# A Nanobody Against the Rho-Binding Antiterminator of Shewanella

A proline lies exposed on a strand of the Rho-binding antiterminator from Shewanella. Together with a nearby phenylalanine, it offers a binder a small nonpolar patch among histidines and charged side chains. The binder here is a nanobody (VHH).

Target sequence: MKQSEEQNILACEYHDYIEIICLYRYNVTITLTDNRLIQGQFHTTGFTTHQQHKYEVIKGFDDNQHPIEVKLTEIVKIDVNNQNAQFSSVRFDL

Starting nanobody: QVQLVESGGGLVQAGGSLRLSCAASGSILSDYAIGWYRQAPGKQRELVAAIFTEDNTYYADSVKGRFTLSRDNAKNTVYLQMNSLKPEDTAVYYCNVMKRRSYWGQGTQVTVSS

Computed backbone of the complex, before any changes:
């Protein structure tokens, strides 16, 4: 029986959007699983460790110039605020 | 509760060097991104440099090539090495960590005379 992975977004496609926002330093609004919004620019990906578990994160700055890291598993949606960006919005079904 | 203490500021002539320290208690700094900021009188606080997990670094254009971040995990401390200092670098320097909220130290004064 096939896994119901037709849930639209594959892991590879998901990373492609993340790479694009980091490459072009887009101004984005990220909606988290707990409905918090983070606005900022993100520069690169990496990993952080909490309680001996590794989590993939994006690293950058919020609109108040705080250095922040956002776990990819906590992202519901990314909206790109720039005009003429390669995409305007992407939803992650995680 | 996170507490941050900056140290290493002082008076130095232009062209000189200082090393600032940000020591933390109540949190393991290696698990978080750490920012260094400065505020000159009458100006807004501005980001100077940041160090992320895995030691990725960011530097403001005004300090790039002159300032270097590092960390000592055994001492739970982040360092800002400041070389080729200019009078424009005169400010109170603060370190910051963002967890669920922002934690700031009390600041350390850097004065660069011409």
């Amino acid at each position: 029986m096939k896994q119901s992975e037709e849930q639209n977004i594959l892991a590879c496609e998901y990373h492609d959007y993340i790479e694009i926002i980091c490459l072009y330093r887009y101004n984005v609004t990220i909606t988290l699983t707990d409905n918090r919004l983070i606005q900022g620019q993100f520069h690169t990906t990496g990993f952080t460790t909490h309680q001996q578990h590794k989590y993939e994160v994006i690293k950058g700055f919020d609109d108040n110039q705080h250095p922040i890291e956002v776990k990819l598993t906590e992202i519901v949606k990314i909206d790109v605020n720039n005009q003429n960006a390669q995409f305007s919005s992407v939803r992650f079904d995680l | 509760q996170v507490q941050l203490v900056e140290s290493g500021g002082g008076l130095v002539q232009a062209g000189g060097s200082l090393r600032l320290s940000c020591a933390a208690s109540g949190s393991i700094l290696s698990d978080y991104a750490i920012g260094w900021y400065r505020q000159a009188p009458g100006k807004q606080r501005e980001l100077v440099a940041a160090i992320f997990t895995e030691d990725n670094t960011y530097y403001a254009d005004s300090v790039k090539g002159r300032f270097t971040l590092s960390r000592d995990n055994a001492k739970n401390t982040v360092y800002l090495q400041m070389n080729s200092l200019k009078p424009e670098d005169t400010a109170v320097y603060y370190c910051n960590v963002m967890k669920r909220r922002s934690y700031w130290g009390q600041g350390t004064q850097v004065t660069v005379s011409s």

Residues are numbered sequentially along each chain, not by an antibody scheme. Every structure and every verdict on binding comes from prediction, not measurement.

At the start, the nanobody's CDR2 supplies much of the interface. Its Ala50, Phe52 and Tyr58 cover the patch formed by target Phe61 and Pro67, while its Thr53, Glu54 and Asn56 make polar contacts around target Lys59. Ala33 of CDR1 also meets target Pro67, and CDR3 reaches target His66.

## 1. Tyr58Trp

As a variant of the starting design, Tyr58Trp is predicted to be a far weaker binder. Tyr58, in the binder's CDR2, rests against target Phe61. With tryptophan there, the model finds no reliable placement for the nanobody. Both side chains are aromatic, so the trouble may be the size or shape of the indole. The starting design remains the current lead.

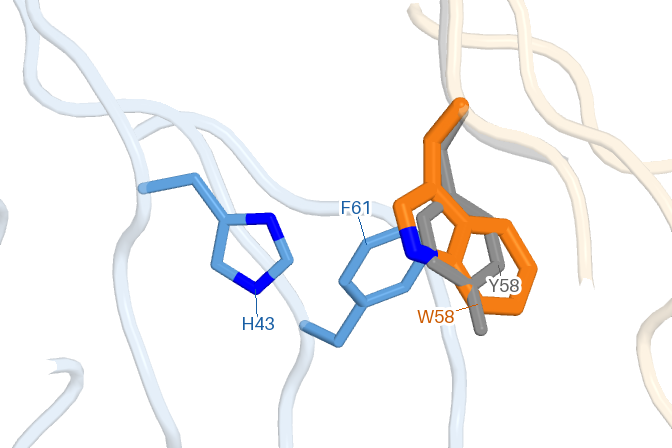
Tyr58Trp laid onto the earlier design's pose, with the old side chain in gray, the new one in orange, and target His43 and Phe61 in blue. The close-ups each come from a single predicted structure, whose polar contacts are dashed; the text goes by what most predictions agree on, which may be fewer bonds.

## 2. Tyr32Val + Ala33Pro

The Tyr32Val + Ala33Pro variant is expected to bind more strongly than the current lead. Both swaps lie in CDR1. Tyr32 only grazes target His50, and valine makes no lasting contact. Ala33 touches target Pro67 alone, whereas proline extends along the strand to Ile68 and Glu69. Elsewhere, binder Thr53 loses a hydrogen bond to target Lys59.

Proline plausibly adds surface while stiffening the loop, though this design cannot separate the swaps. Both are carried forward.

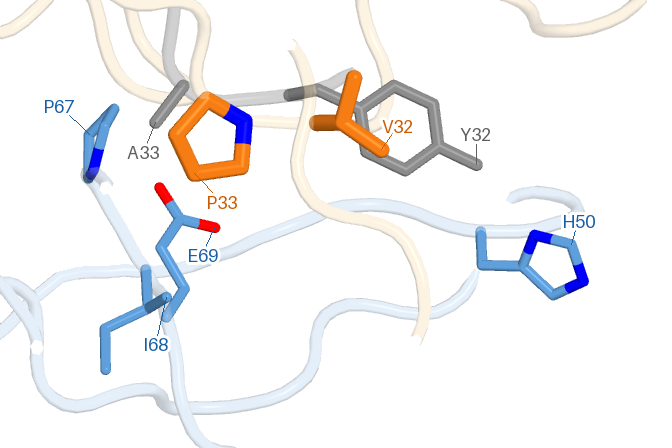
Tyr32Val + Ala33Pro, with target His50, Pro67, Ile68 and Glu69.

## 3. Phe52Gly

Phe52Gly makes predicted binding far weaker. The CDR2 phenylalanine lies across neighboring target strands, touching Lys59 and Phe61 on one and Pro67 and Glu69 on the other. The glycine variant has no dependable bound structure. Removing the ring probably leaves a hollow in the middle of the interface, and Phe52 stays.

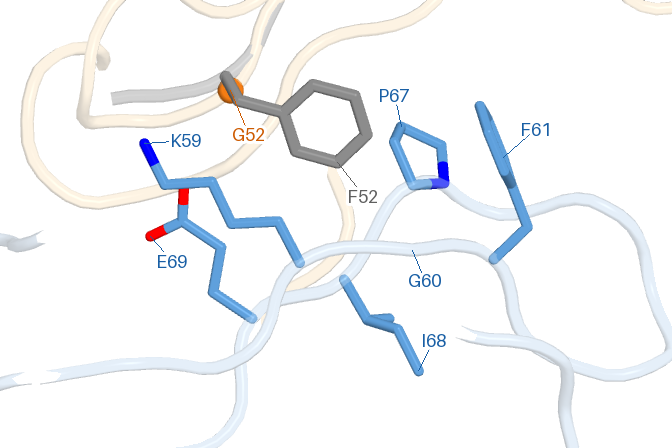
Phe52Gly superposed on the earlier pose, with target Lys59, Gly60, Phe61, Pro67, Ile68 and Glu69.

## 4. Asn56Gln

As a variant of the current lead, Asn56Gln is predicted to be about equally effective. At this CDR2 position, either amide lies against target Lys59 and hydrogen-bonds to it. The flexible lysine can presumably accommodate the extra methylene. The swap is not carried forward.

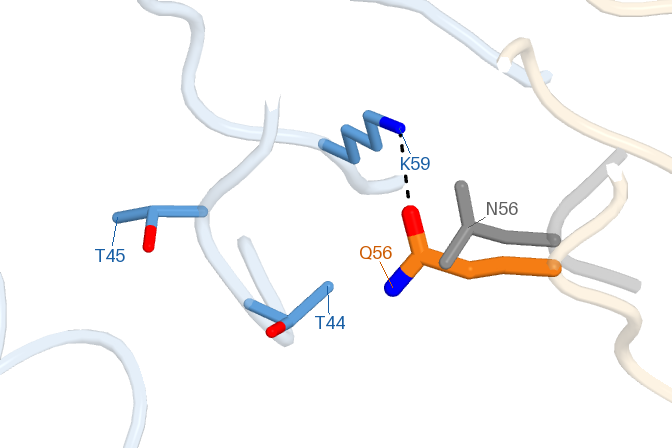
Asn56Gln, with target Thr44, Thr45 and Lys59.

## 5. Pro33Asp + Ser102Asn

The Pro33Asp + Ser102Asn variant is expected to bind far more weakly than the current lead. Beforehand, Pro33 of CDR1 covers target Pro67, Ile68 and Glu69, and Ser102 of CDR3 hydrogen-bonds to target His66. Afterward, the complex is too uncertain for contacts to be read. A carboxylate near target Glu69 could be repelled, but either swap may contribute to the loss. Neither is kept.

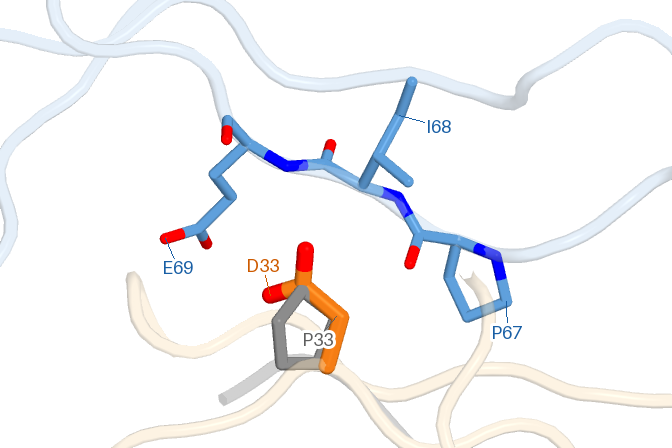
Pro33Asp superposed on the earlier pose, with target Pro67, Ile68 and Glu69.

## 6. Asp55Gly

Asp55Gly makes predicted binding stronger. Neither residue at this CDR2 position holds a steady contact with the target, and the only change elsewhere is the loss of a hydrogen bond from the backbone of binder Thr53 to target Lys59. The contacts therefore do not explain the gain. Glycine may ease the turn of the loop, since it allows backbone angles that strain other residues. This design becomes the current lead.

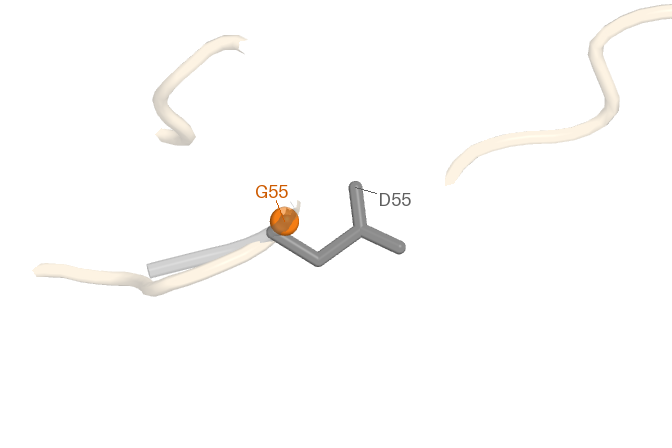
Asp55Gly, with no target residue near enough to be drawn.

## 7. Gly35Asn

As a variant of the current lead, Gly35Asn is computed to be a much weaker binder. Gly35, at the end of CDR1, just brushes target Pro67, and the asparagine variant cannot be placed with confidence. Glycine's contribution here may be the room it leaves for the target's ring, which a side chain would crowd. Gly35 stays.

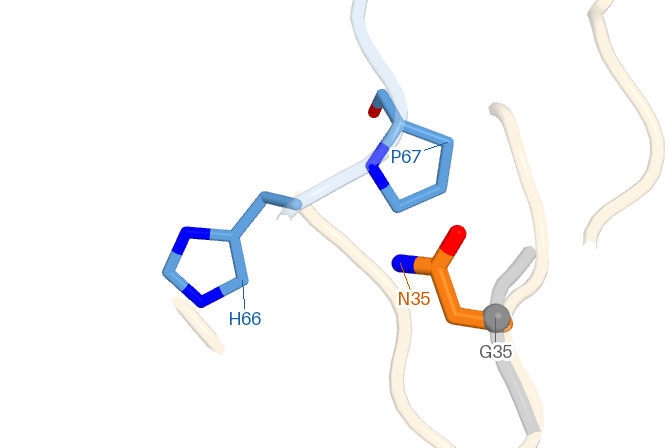
Gly35Asn superposed on the earlier pose, with target His66 and Pro67.

## 8. Met98Thr

The Met98Thr variant is expected to bind on par with the current lead. Met98 of CDR3 leans on target His66, and threonine keeps that contact while adding a hydrogen bond. Binder Tyr37 and Trp104 also close in on the histidine, but binder Ser102 loses its hydrogen bond to it, and binder Leu47 parts from target Gln65. Gains and losses appear to cancel, and Met98 is retained.

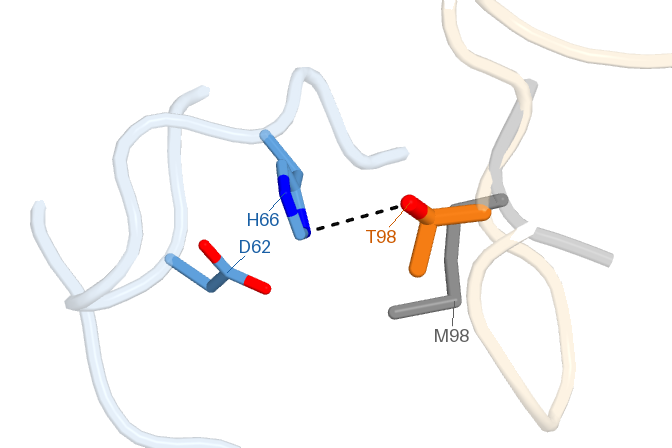
Met98Thr, with target Asp62 and His66.

## 9. Pro33Ala

Pro33Ala makes modelled binding much weaker. Restoring the original CDR1 alanine preserves the contact with target Pro67 but gives up Ile68 and Glu69. Because binder Val32 is still present, this design isolates the proline and shows that the current lead depends on it. It also suggests that proline drove the gain in design 2. Pro33 stays.

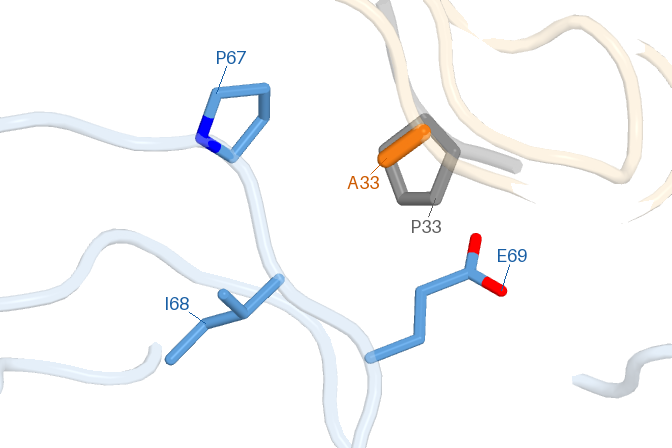
Pro33Ala, with target Pro67, Ile68 and Glu69.

## 10. Glu54Asn

As a variant of the current lead, Glu54Asn is predicted to be a far weaker binder. Glu54 of CDR2 lies against target Gly46 and Phe47, hydrogen-bonds to the Phe47 backbone, and forms a salt bridge with target Lys59. With asparagine, no trustworthy pose emerges. A shorter, neutral side chain cannot form the salt bridge and may fall short of the backbone as well. The swap is dropped.

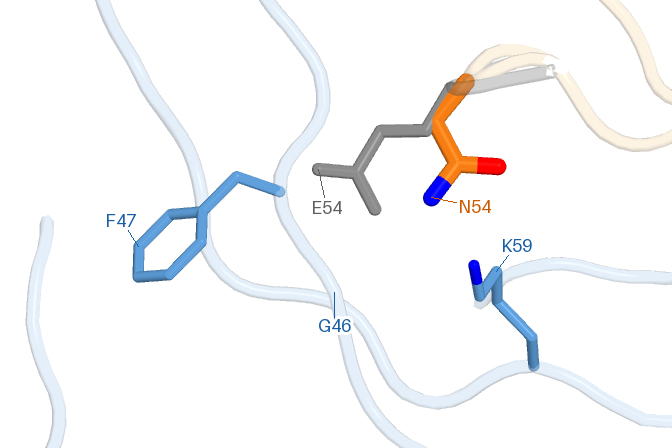
Glu54Asn, with target Gly46, Phe47 and Lys59.

## 11. Pro33Arg

The Pro33Arg variant is expected to show much weaker binding than the current lead. The CDR1 proline fits against target Pro67, Ile68 and Glu69, whereas arginine leaves the binding mode unresolved. Arginine could in principle pair with target Glu69, but its long, flexible side chain probably does not fit the space of a compact ring. Proline is retained.

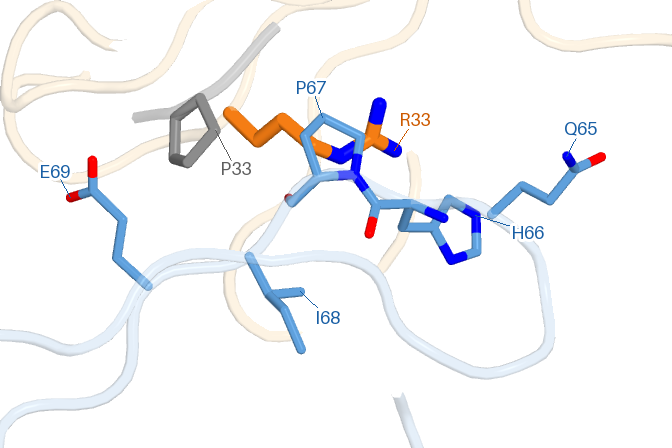
Pro33Arg superposed on the earlier pose, with target Gln65, His66, Pro67, Ile68 and Glu69.

## 12. Ser102Asn

Ser102Asn makes predicted binding weaker. Like serine, asparagine at this CDR3 position hydrogen-bonds to target His66. It also presses against the histidine, while binder Met98 loses its contact there, so the larger side chain may displace a useful neighbor. The loss is smaller than in design 5, which implies that Pro33Asp adds harm of its own in that pair. Ser102 stays.

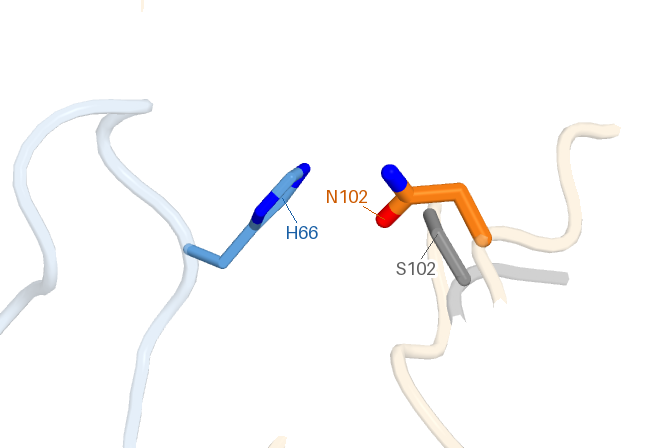
Ser102Asn, with target His66.

## 13. Asn96Asp

As a variant of the current lead, Asn96Asp is modelled as a far weaker binder. Asn96 of CDR3 only skims target His66. Aspartate forms a hydrogen bond to it, while the bond from binder Ser102 disappears. That exchange alone hardly accounts for so large a loss. One possibility is that a partly buried carboxylate costs more in lost hydration than its new bond repays. The swap is not kept.

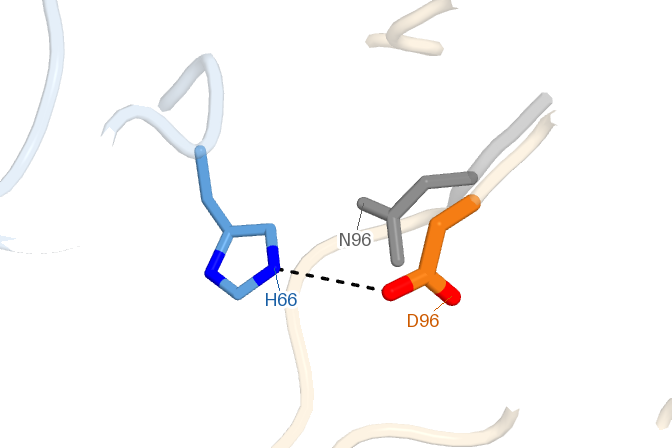
Asn96Asp, with target His66.

## 14. Gly35Ser + Glu54Pro

The Gly35Ser + Glu54Pro variant is expected to bind far more weakly than the current lead. No credible complex is obtained. In CDR1, serine adds a side chain where glycine sits close to target Pro67. In CDR2, proline removes the carboxylate that pairs with target Lys59 and constrains the loop beside target Phe47. Either could be damaging, in line with designs 7 and 10, but their shares are unknown. Both are discarded.

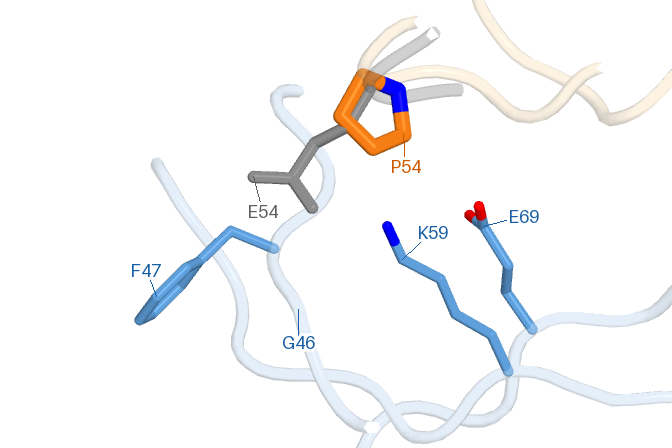
Glu54Pro superposed on the earlier pose, with target Gly46, Phe47, Lys59 and Glu69.

## 15. Phe52Trp

Phe52Trp makes computed binding stronger. In the current lead, the CDR2 phenylalanine touches target Lys59, Phe61, Pro67 and Glu69. Tryptophan keeps these contacts, reaches target His43 and Gly60, and hydrogen-bonds to the backbone of target Ile68. Binder Leu47 loses its contact with target Gln65.

The indole seems to suit this site because it combines a broader flat face with an NH donor, which phenylalanine's ring lacks. This design becomes the current lead.

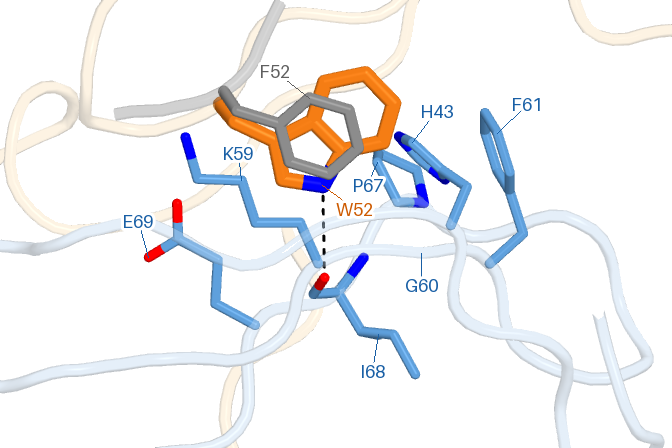
Phe52Trp, with target His43, Lys59, Gly60, Phe61, Pro67, Ile68 and Glu69.

## 16. Pro33Val

As a variant of the current lead, Pro33Val is predicted to be a much weaker binder. Valine in CDR1 still meets target Pro67 and Glu69 but misses Ile68, and the disturbance spreads. Binder Trp52 loses target His43 and Gly60. In the framework, Tyr37 trades its hydrogen bond to the backbone of target Gln65 for contact with His66, and Leu47 comes against target Pro67.

A nonpolar residue of similar size is thus no substitute, which suggests that proline's ring shape or backbone restraint matters. Pro33 stays.

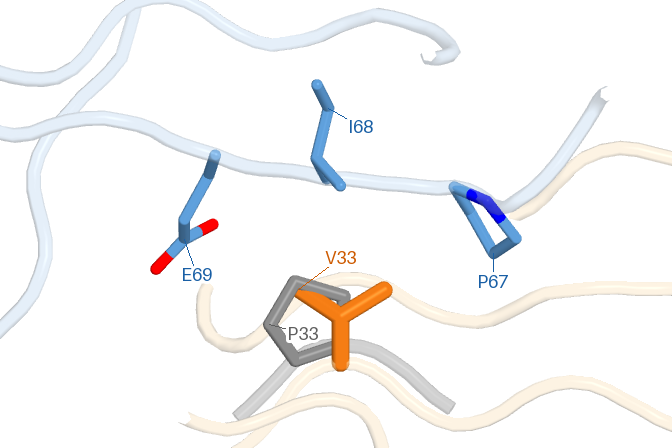
Pro33Val, with target Pro67, Ile68 and Glu69.

## 17. Asn96Asp with Trp52 present

The Asn96Asp variant is expected to bind far more weakly than the current lead, as in design 13. The CDR3 aspartate again turns a glancing contact with target His66 into a hydrogen bond, and binder Tyr37 now touches that histidine. However, binder Trp52 loses target His43, binder Glu54 no longer rests on target Phe47, and a salt bridge from binder Arg100 to target Asp34 breaks. A similar outcome with different side effects points to the charge itself as the likely problem. Asn96 is retained.

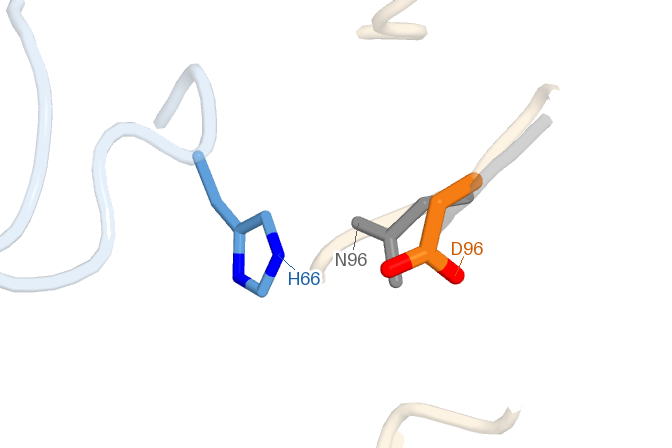
Asn96Asp, with target His66.

## 18. Trp52Ile

Trp52Ile makes predicted binding far weaker. The CDR2 tryptophan spans the target's strands from His43 to Glu69 and bonds to the backbone of Ile68. With isoleucine, the model settles on no convincing arrangement. Isoleucine is hydrophobic, but its short, branched shape probably cannot cover the surface as an aromatic ring does. Trp52 stays.

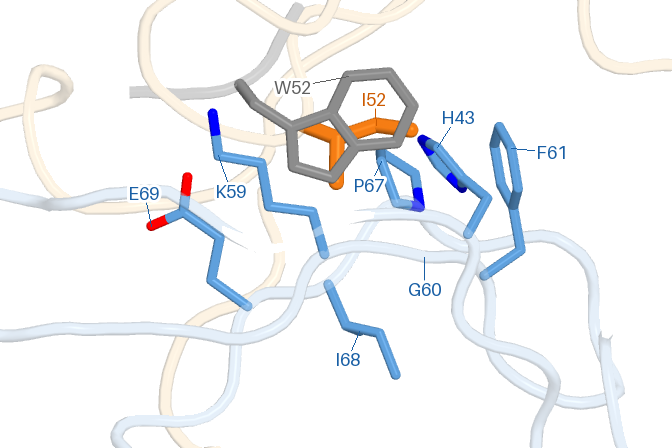
Trp52Ile superposed on the earlier pose, with target His43, Lys59, Gly60, Phe61, Pro67, Ile68 and Glu69.

## The final design

The best design overall is design 15, which carries Tyr32Val + Ala33Pro + Phe52Trp + Asp55Gly. It is predicted to bind far more strongly than the starting nanobody, and its interface is modelled with confidence.

Final sequence: QVQLVESGGGLVQAGGSLRLSCAASGSILSDVPIGWYRQAPGKQRELVAAIWTEGNTYYADSVKGRFTLSRDNAKNTVYLQMNSLKPEDTAVYYCNVMKRRSYWGQGTQVTVSS

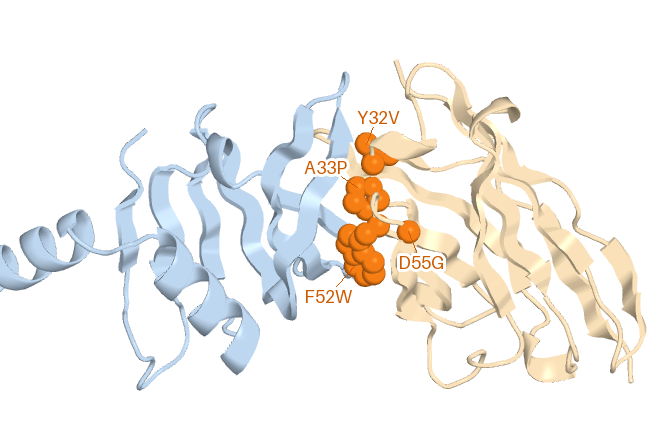
The whole final complex, with the target in pale blue, the binder in pale orange, and the side chains that differ from the start as orange spheres.

## What this target wants from a binder

The predictions favor close, ring-shaped cover for the strands that carry target Phe61 and Pro67. Binder position 52 needs a broad aromatic side chain, preferably tryptophan with its bond to the target backbone. Position 33 needs proline, lying along target Pro67 to Glu69. Binder Leu47, Ala50 and Tyr58 complete the nonpolar contact.

Around this center, the predictions favor polar groups of suitable reach. Binder Glu54 links target Lys59 with the Phe47 backbone, and either asparagine or glutamine at binder position 56 serves the same lysine. Near target His66, the binder does best with neutral Asn96 and small Ser102, while position 98 accepts methionine or threonine. The final model also joins binder Thr53 to target Thr48 and Glu69, binder Tyr37 to the target Gln65 backbone, and binder Arg100 to target Asp34, though no swap tests these. Glycine is favored at binder positions 35 and 55, perhaps for clearance and loop geometry respectively.

The swaps to avoid, by these predictions, are those that remove the aromatic ring at binder position 52, replace Pro33 or Glu54, add bulk at 35, 58 or 102, or put a negative charge at 96, even when that charge gains a hydrogen bond.